The target is a PucR C-terminal helix-turn-helix domain-containing protein from Bacillaceae.

Target sequence: MNVVFHRFRQKGFALFEELGAYTILHHLDNKEAVEFFIKRHLEPLLNYSEGKSMDLFHTLRVFLYNNGNIKNSAEELFIHRSSLLYRLEKIESLLEIDLNDADHRFNMMMAYKLYDLYYSKTTERI

Starting binder: SAEAGYLIAMVAALMVLEEYRENGSANPDNARSALRIFDRLFERSDLSPELREKARRAYDRIRRLL

Structure prediction before any mutation:
């Protein structure tokens, strides 16, 4: 059984079986497709955040998880609103996206979900 | 490939349905974003009839949340 596939199911997507997603994972080299999607969306933040005091990868995740709420995100990150706005501008520049665009935010949320399913599972198994 | 597009669309649907299960409602912007992903998937001529039917069922389920 593909370790990523099992973890995806275990993360509480109870309808995953009903929607037939298991079949597609078994019939594709999903590793390459998933890695390409993750790399395209998240790699600029991972590269920037390495060795820096501003963790833009984590910052964007918190912002998206809070549905774009500036106040809640700044509180969870333990930073001022102005610091969060600065980080979000850096993120928009690095990714060439608009965080006010719902489709851009949704695509990024998908990337984080897939990253957590794929890389977190690989790390835990080793 | 059409199969990769199907997988991405199914992940989008699962994200919206999980939000609904956890909160009792889904963010309408998220639901509409997921539906747009399905719209692009349905435009593919290489999507098999089997996957097209499964994708349509997921689409309809997301649409009902709006």
């Amino acid at each position: 059984m593909n370790v990523v596939f099992h973890r995806f199911r275990q993360k509480g997507f109870a309808l995953f079986e009903e929607l037939g997603a298991y079949t597609i994972l078994h019939h594709l080299d999903n590793k390459e497709a998933v890695e390409f999607f993750i790399k395209r969306h998240l790699e600029p933040l991972l590269n920037y955040s390495e060795g820096k005091s501003m963790d833009l990868f984590h910052t964007l995740r918190v912002f998206l998880y809070n549905n774009g709420n500036i106040k809640n995100s700044a509180e969870e990150l333990f930073i001022h609103r102005s610091s969060l706005l600065y980080r979000l501008e850096k993120i928009e520049s690095l990714l060439e996206i608009d965080l006010n665009d719902a489709d851009h935010r949704f695509n990024m949320m998908m990337a984080y979900k897939l990253y957590d399913l794929y890389y977190s599972k690989t790390t835990e198994r080793i | 490939s059409a199969e990769a597009g199907y997988l991405i669309a199914m992940v989008a649907a699962l994200m919206v349905l999980e939000e609904y299960r956890e909160n009792g409602s889904a963010n309408p912007d998220n639901a509409r974003s997921a539906l747009r992903i399905f719209d692009r998937l349905f435009e593919r001529s290489d999507l098999s009839p089997e996957l097209r039917e499964k994708a349509r069922r997921a689409y309809d389920r997301i649409r009902r949340l709006l």

All structures and binding effects here are model predictions, and experiments might show otherwise.

The first variant is L7->F/L14->A, and its predicted binding is stronger than that of the starting design. On the binder's first helix, L7 touches only target I24, whereas the phenylalanine also reaches L25 and V34. Alanine at 14 keeps target F16 but gives up F8, F13 and L19. The ring's wider hydrophobic contact plausibly outweighs that loss, though the swaps are not tested separately. This variant becomes the parent, the design on which further swaps are made.

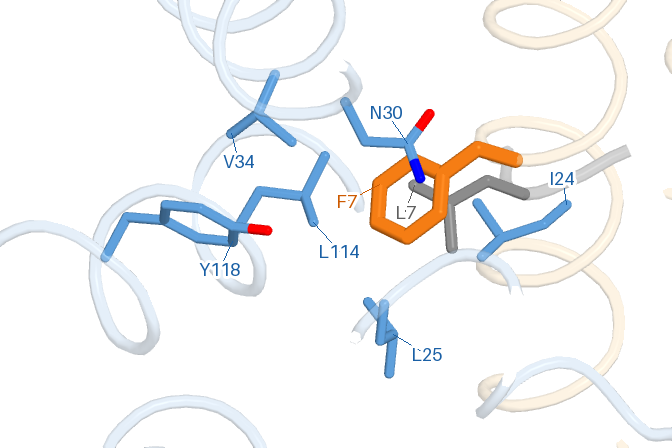
L7->F beside target I24, L25 and V34, with the old side chain gray, the new one orange and target residues blue. Here and below, any dashes link polar atoms that lie close in one sampled model; only those that persist from model to model count as bonds in the text.

The E22->K/A34->I variant is predicted to bind far less tightly than the parent. Binder E22 has no lasting target contact, while A34, on the second helix, lies against target F106. The variant cannot be placed reliably on the target, so its contacts are unknown, but a branched isoleucine may crowd that ring.

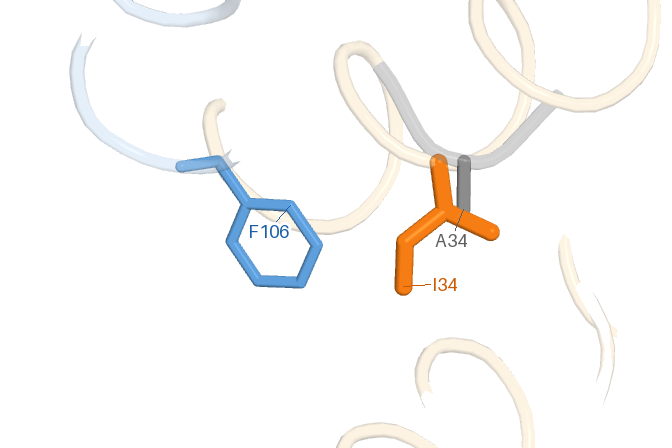
A34->I beside target F106.

Should the binder carry R21->Y/S33->E, its affinity is expected to fall sharply. In the parent, R21 rests on target L15, and S33 hydrogen-bonds to target D103 while touching F106. No dependable complex emerges. Glutamate would put a negative charge beside the aspartate, a likely penalty, although the tyrosine may also contribute.

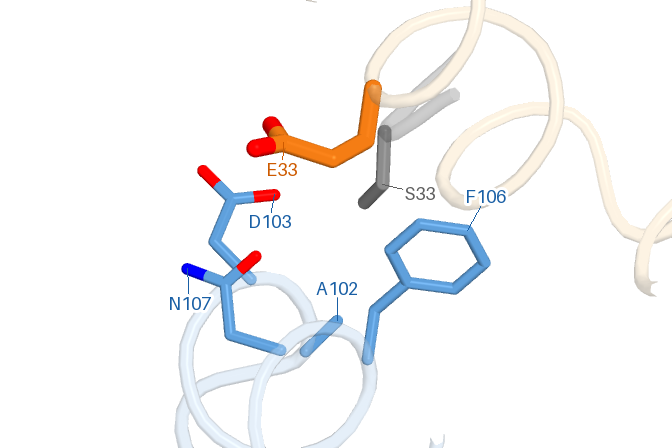
S33->E with target A102, D103, F106 and N107.

I8->Y/E18->T gives a much worse binder in the prediction. Binder I8 sits against target F37 and M110, and binder E18 against target F13. The variant's placement is uncertain, but burying a tyrosine hydroxyl among nonpolar groups could be costly, and threonine may be too short to reach F13.

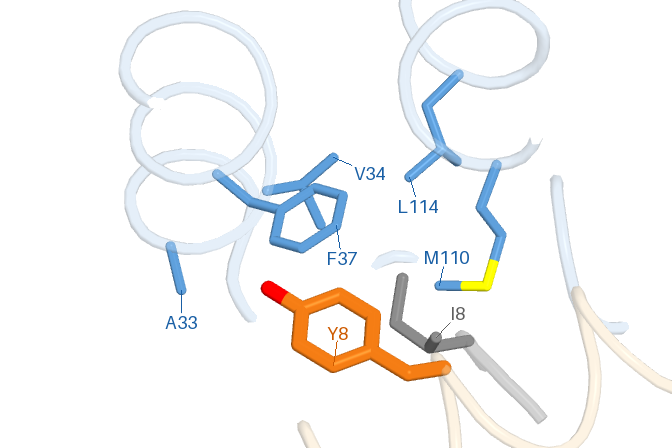
I8->Y among target A33, F37, M110 and L114.

With M15->Y/L17->V, the modelled binder holds the target far less avidly. Tyrosine meets the same target residues as methionine (F106, M109, M110 and K113), but valine loses leucine's contacts with target L15 and L19. The binder also shifts, separating its I8, E18 and D29 from target M110, F13 and A102, respectively. Either the rigid ring or the shortened side chain could unseat the helix.

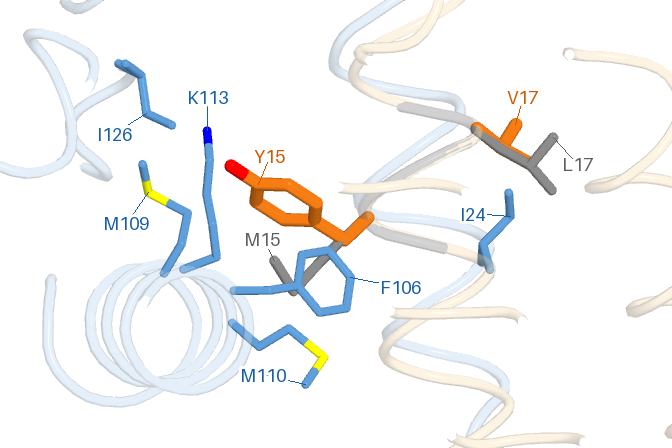
M15->Y/L17->V with target F106, M109, M110 and K113.

For E18->S/S33->R, computed binding is far weaker than the parent's. These swaps replace the binder glutamate that touches target F13 and the serine that bonds to target D103. Arginine could complement that aspartate but may be too long for the site; without a trustworthy structure, this remains conjecture.

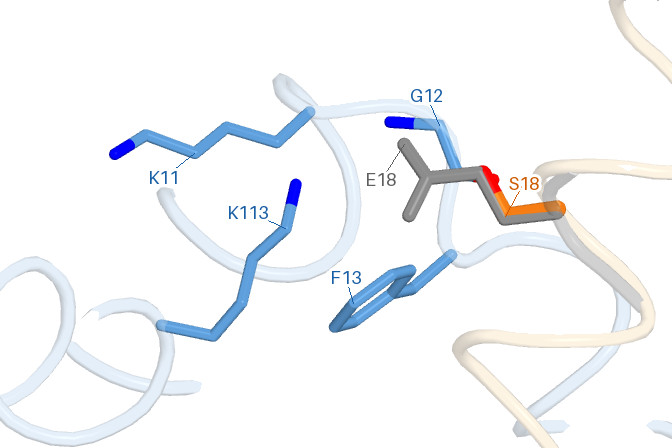
E18->S near target K11, G12, F13 and K113.

The complex with the A4->L/I37->A variant is predicted to be much looser than the parent's. Binder A4 only grazes target A33, while I37 helps cover target F106. No clear binding arrangement is found. Alanine probably leaves the ring less well covered, and leucine may not fit at position 4.

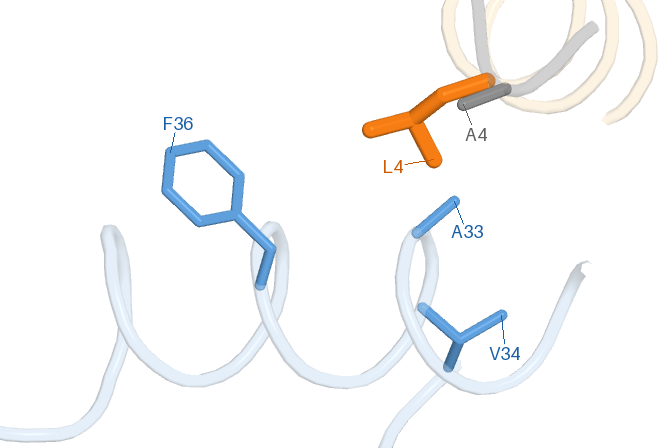
A4->L near target A33, V34 and F36.

If the binder takes E18->Y/R36->L, its predicted affinity drops steeply. The tyrosine trades target F13 for R7, F8, K11 and L15, while binder E22 gains a salt bridge to target K11 and binder R61 settles against target E18. Leucine at 36, however, loses arginine's salt bridge to target D103. The new contacts apparently cannot replace those given up.

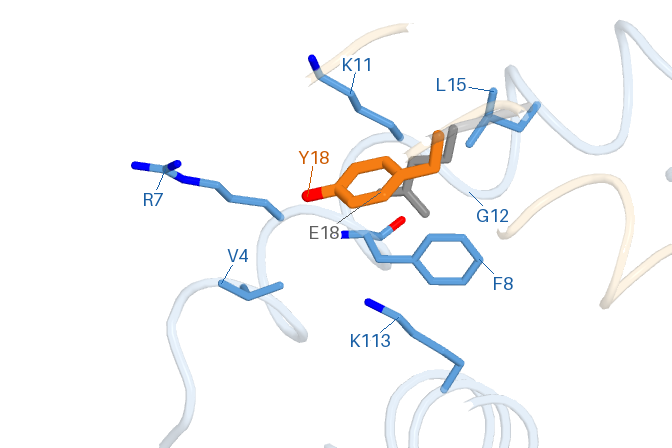
E18->Y with target R7, F8, K11 and L15.

F7->L/I8->V makes a worse binder, by prediction. Leucine at 7 merely brushes target L28 and V34, where the ring lies against I24, L25 and V34. Valine at 8 retains target F37 and M110, and binder A14 picks up target F13. This supports the value of a ring at 7, though the smaller valine may share the cost.

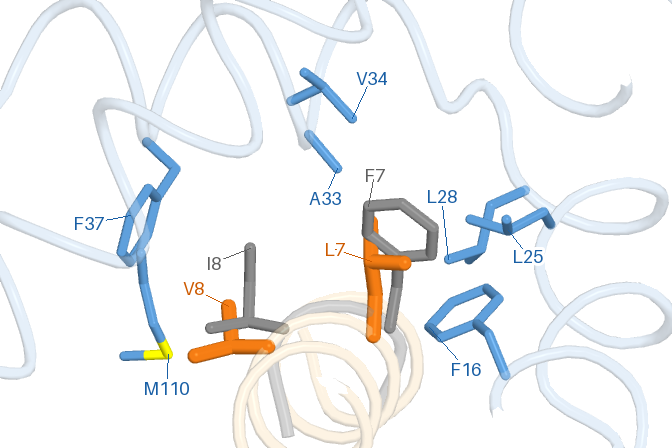
F7->L/I8->V with target L25, L28, V34, F37 and M110.

With A12->I/R61->Y, the binder is expected to bind much less avidly. Isoleucine at 12 touches target F37 as well as F106. On the third helix, position 61 exchanges a salt bridge to target E18 for contact with G20, A21 and I24. The whole binder sits differently, which suggests that the original fit cannot tolerate the added bulk, the lost charge or both.

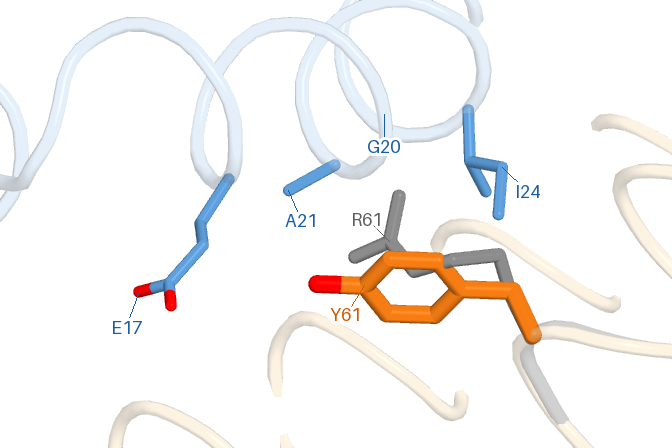
R61->Y with target E17, G20, A21 and I24.

Next is V11->D/N30->V, whose predicted binding is far weaker than that of the parent. Binder V11 nestles among target F16, M110 and L114, and binder N30 lies on target F106. The variant has no reliable docked structure. Burying aspartate's charge in a hydrophobic patch is the likeliest problem, though the swap at 30 may add to it.

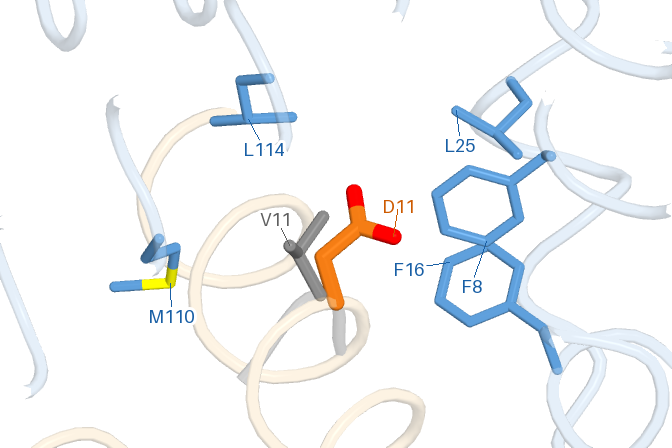
V11->D among target F16, M110 and L114.

The I8->Q/V11->A variant forms a far less tight complex in the model. The parent's I8 and V11 together cover target F16, F37, M110 and L114. Making one polar and the other smaller presumably weakens this hydrophobic center, and no convincing placement remains.

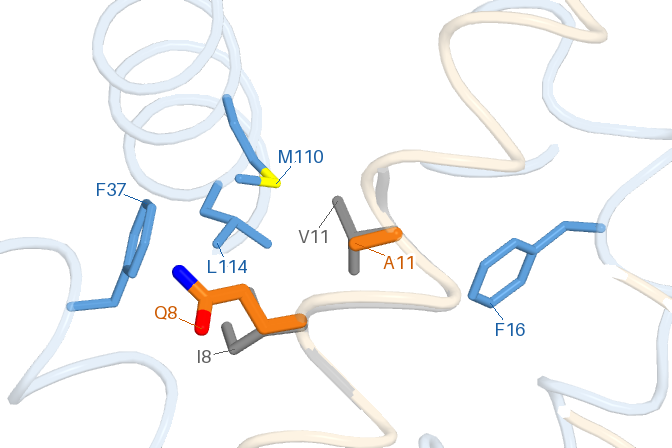
I8->Q/V11->A with target F16, F37, M110 and L114.

Should the binder carry Y6->F/R57->E, its affinity is predicted to rise. Without its hydroxyl, the ring at 6 touches target I24 more lightly, and position 57, on the third helix, has no stable target contact before or after. Binder E18 gains contact with target L15, but the contacts do not really explain the improvement. Both swaps pass into the new parent.

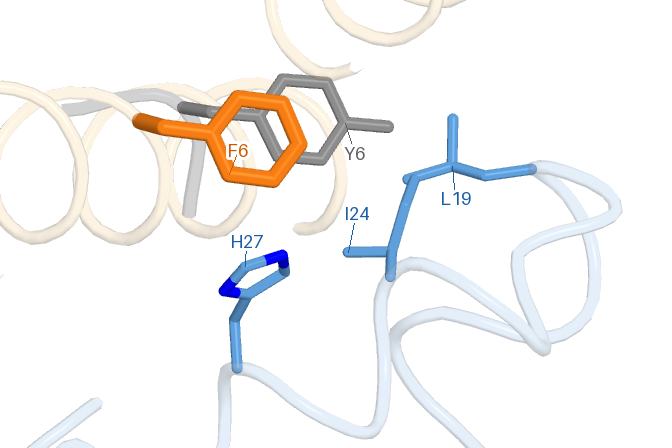
Y6->F near target L19, I24 and H27.

V11->A/I37->A yields a far worse predicted binder. In this parent, V11 contacts target M110 and L114, and I37 contacts target F106 and M110. The variant's position on the target is unresolved. Both alanines have appeared in earlier unfavorable pairs, consistent with a need for nonpolar bulk at these sites, although neither is tested alone.

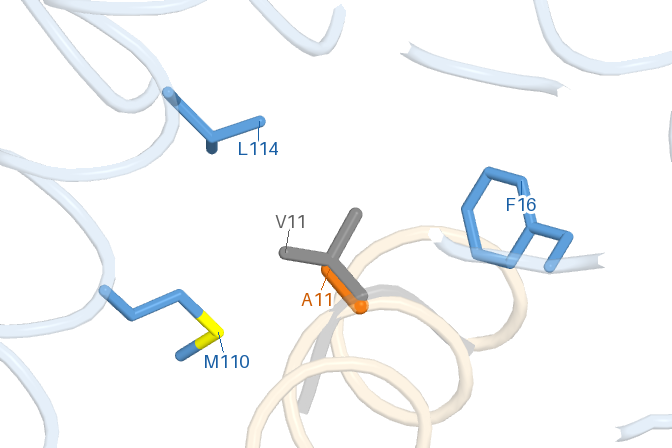
V11->A with target F16, M110 and L114.

With A4->S/S33->R, computed binding is much less avid. Serine at 4 hydrogen-bonds to target E32 and sits more firmly on A33. Arginine replaces the hydrogen bond to target D103 with a salt bridge, keeps F106 and adds A102. Yet binder M10, V16 and D29 lose target L19, F106 and A102, respectively. Accommodating the long arginine may loosen packing elsewhere.

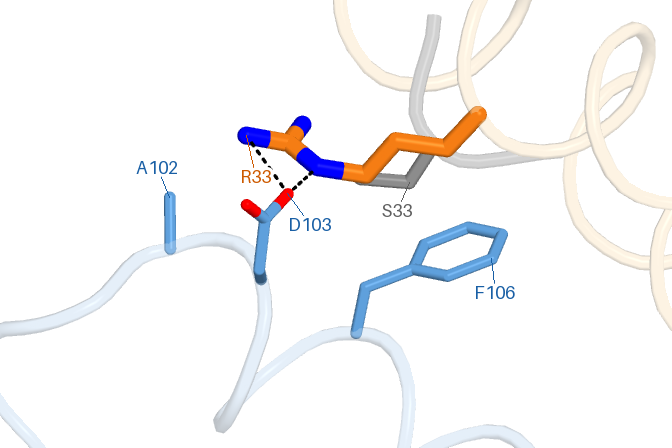
S33->R with target A102, D103 and F106.

In the case of M10->L/A34->I, modelled binding is far weaker than the parent's. Binder M10 lies against target F16 and L19, and A34 against target F106. As before with isoleucine at 34, no credible complex is obtained. That strengthens the suspicion of crowding at F106, without clearing the leucine.

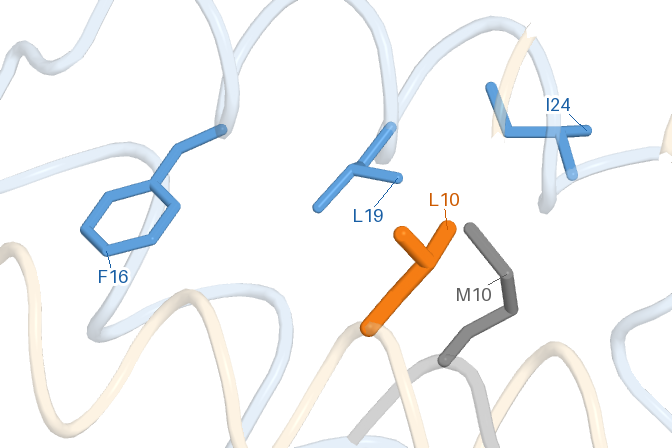
M10->L near target F16, L19 and I24.

The E3->L/V11->M variant is expected to hold the target far less tightly than the parent does. Position 3 goes from skimming target N30 to resting on L28. Methionine at 11 keeps target L114 but exchanges M110 for F16. The contacts do not readily explain so large a loss, though compact valine may fit this site better than a long, flexible chain.

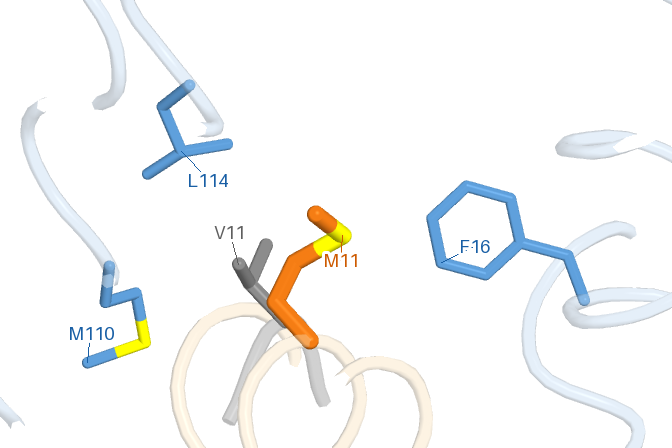
V11->M with target F16, M110 and L114.

If the binder takes K54->E/R61->Y, its computed affinity falls a long way. In the parent, K54 lies along target I24, and R61 touches target L19 and hydrogen-bonds to the backbone of target E18. Neither replacement keeps a steady contact. The binder shifts, its M10 and L17 leaving target L19 and its E18 leaving target L15. The long basic side chains may therefore brace this edge of the interface.

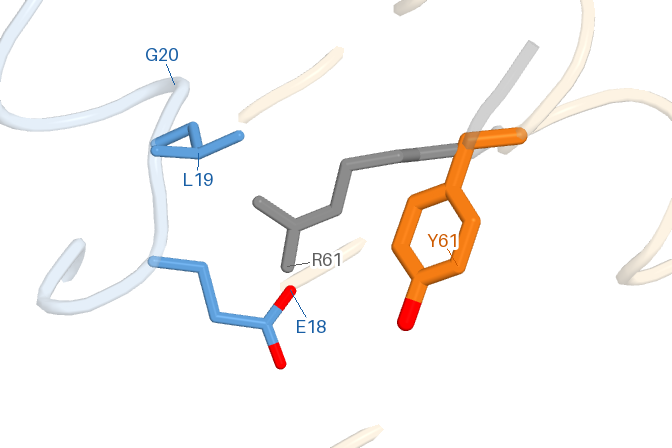
R61->Y near target E18, L19 and G20.

I8->F/Y20->F gives a better binder in the prediction. Phenylalanine at 8 keeps target F37 and M110 and adds A33 and L114, while binder D29 gains a salt bridge to target R105. Position 20 has no persistent target contact either way. Fuller hydrophobic packing at 8, without tyrosine's hydroxyl, is the likelier explanation, though the swaps are not separated. Both are kept.

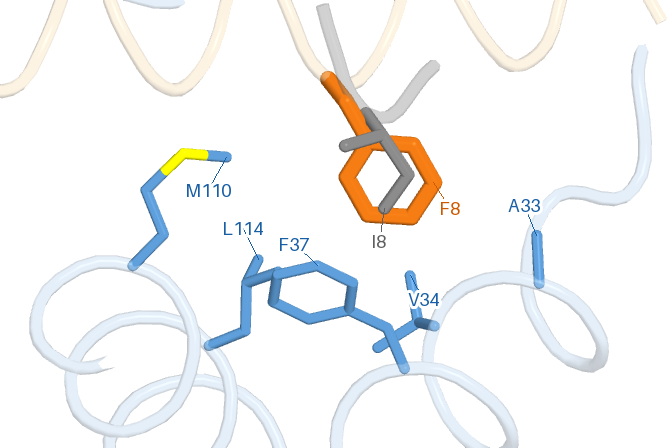
I8->F among target A33, V34, F37, M110 and L114.

The best design overall carries Y6->F/L7->F/I8->F/L14->A/Y20->F/R57->E and is predicted to bind far more strongly than the starting binder.

Final sequence: SAEAGFFFAMVAAAMVLEEFRENGSANPDNARSALRIFDRLFERSDLSPELREKAREAYDRIRRLL

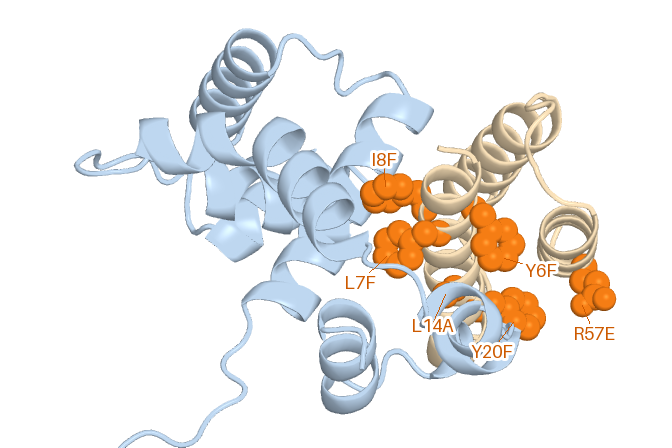
The final complex, with the target pale blue, the binder pale orange and side chains that differ from the start as orange spheres.

The predictions favor a binder whose first helix presents a closely fitted hydrophobic face. Phenylalanines at 7 and 8 cover the target patch around L25, V34, F37, M110 and L114. Valine at 11 and methionine at 15 continue that surface, and M10 and L17 meet target L19. Binder E18 reaches target F13 and K113, and every variant replacing it fares much worse.

On the second helix, the favored arrangement surrounds target F106 with N30, a small A34 and a bulkier I37, while S33 and R36 supply polar partners for target D103. On the third, lysine at 54 and arginine at 61 appear to steady the rim.

Because the swaps come in pairs, these preferences are inferences. They argue against polar groups at 8 or 11, resizing 11, adding bulk at 12, 15, 33 or 34, trimming 17 or 37, and removing the basic residues at 36, 54 and 61. New contacts tend to help predicted binding only when the existing hydrophobic fit and polar anchors survive.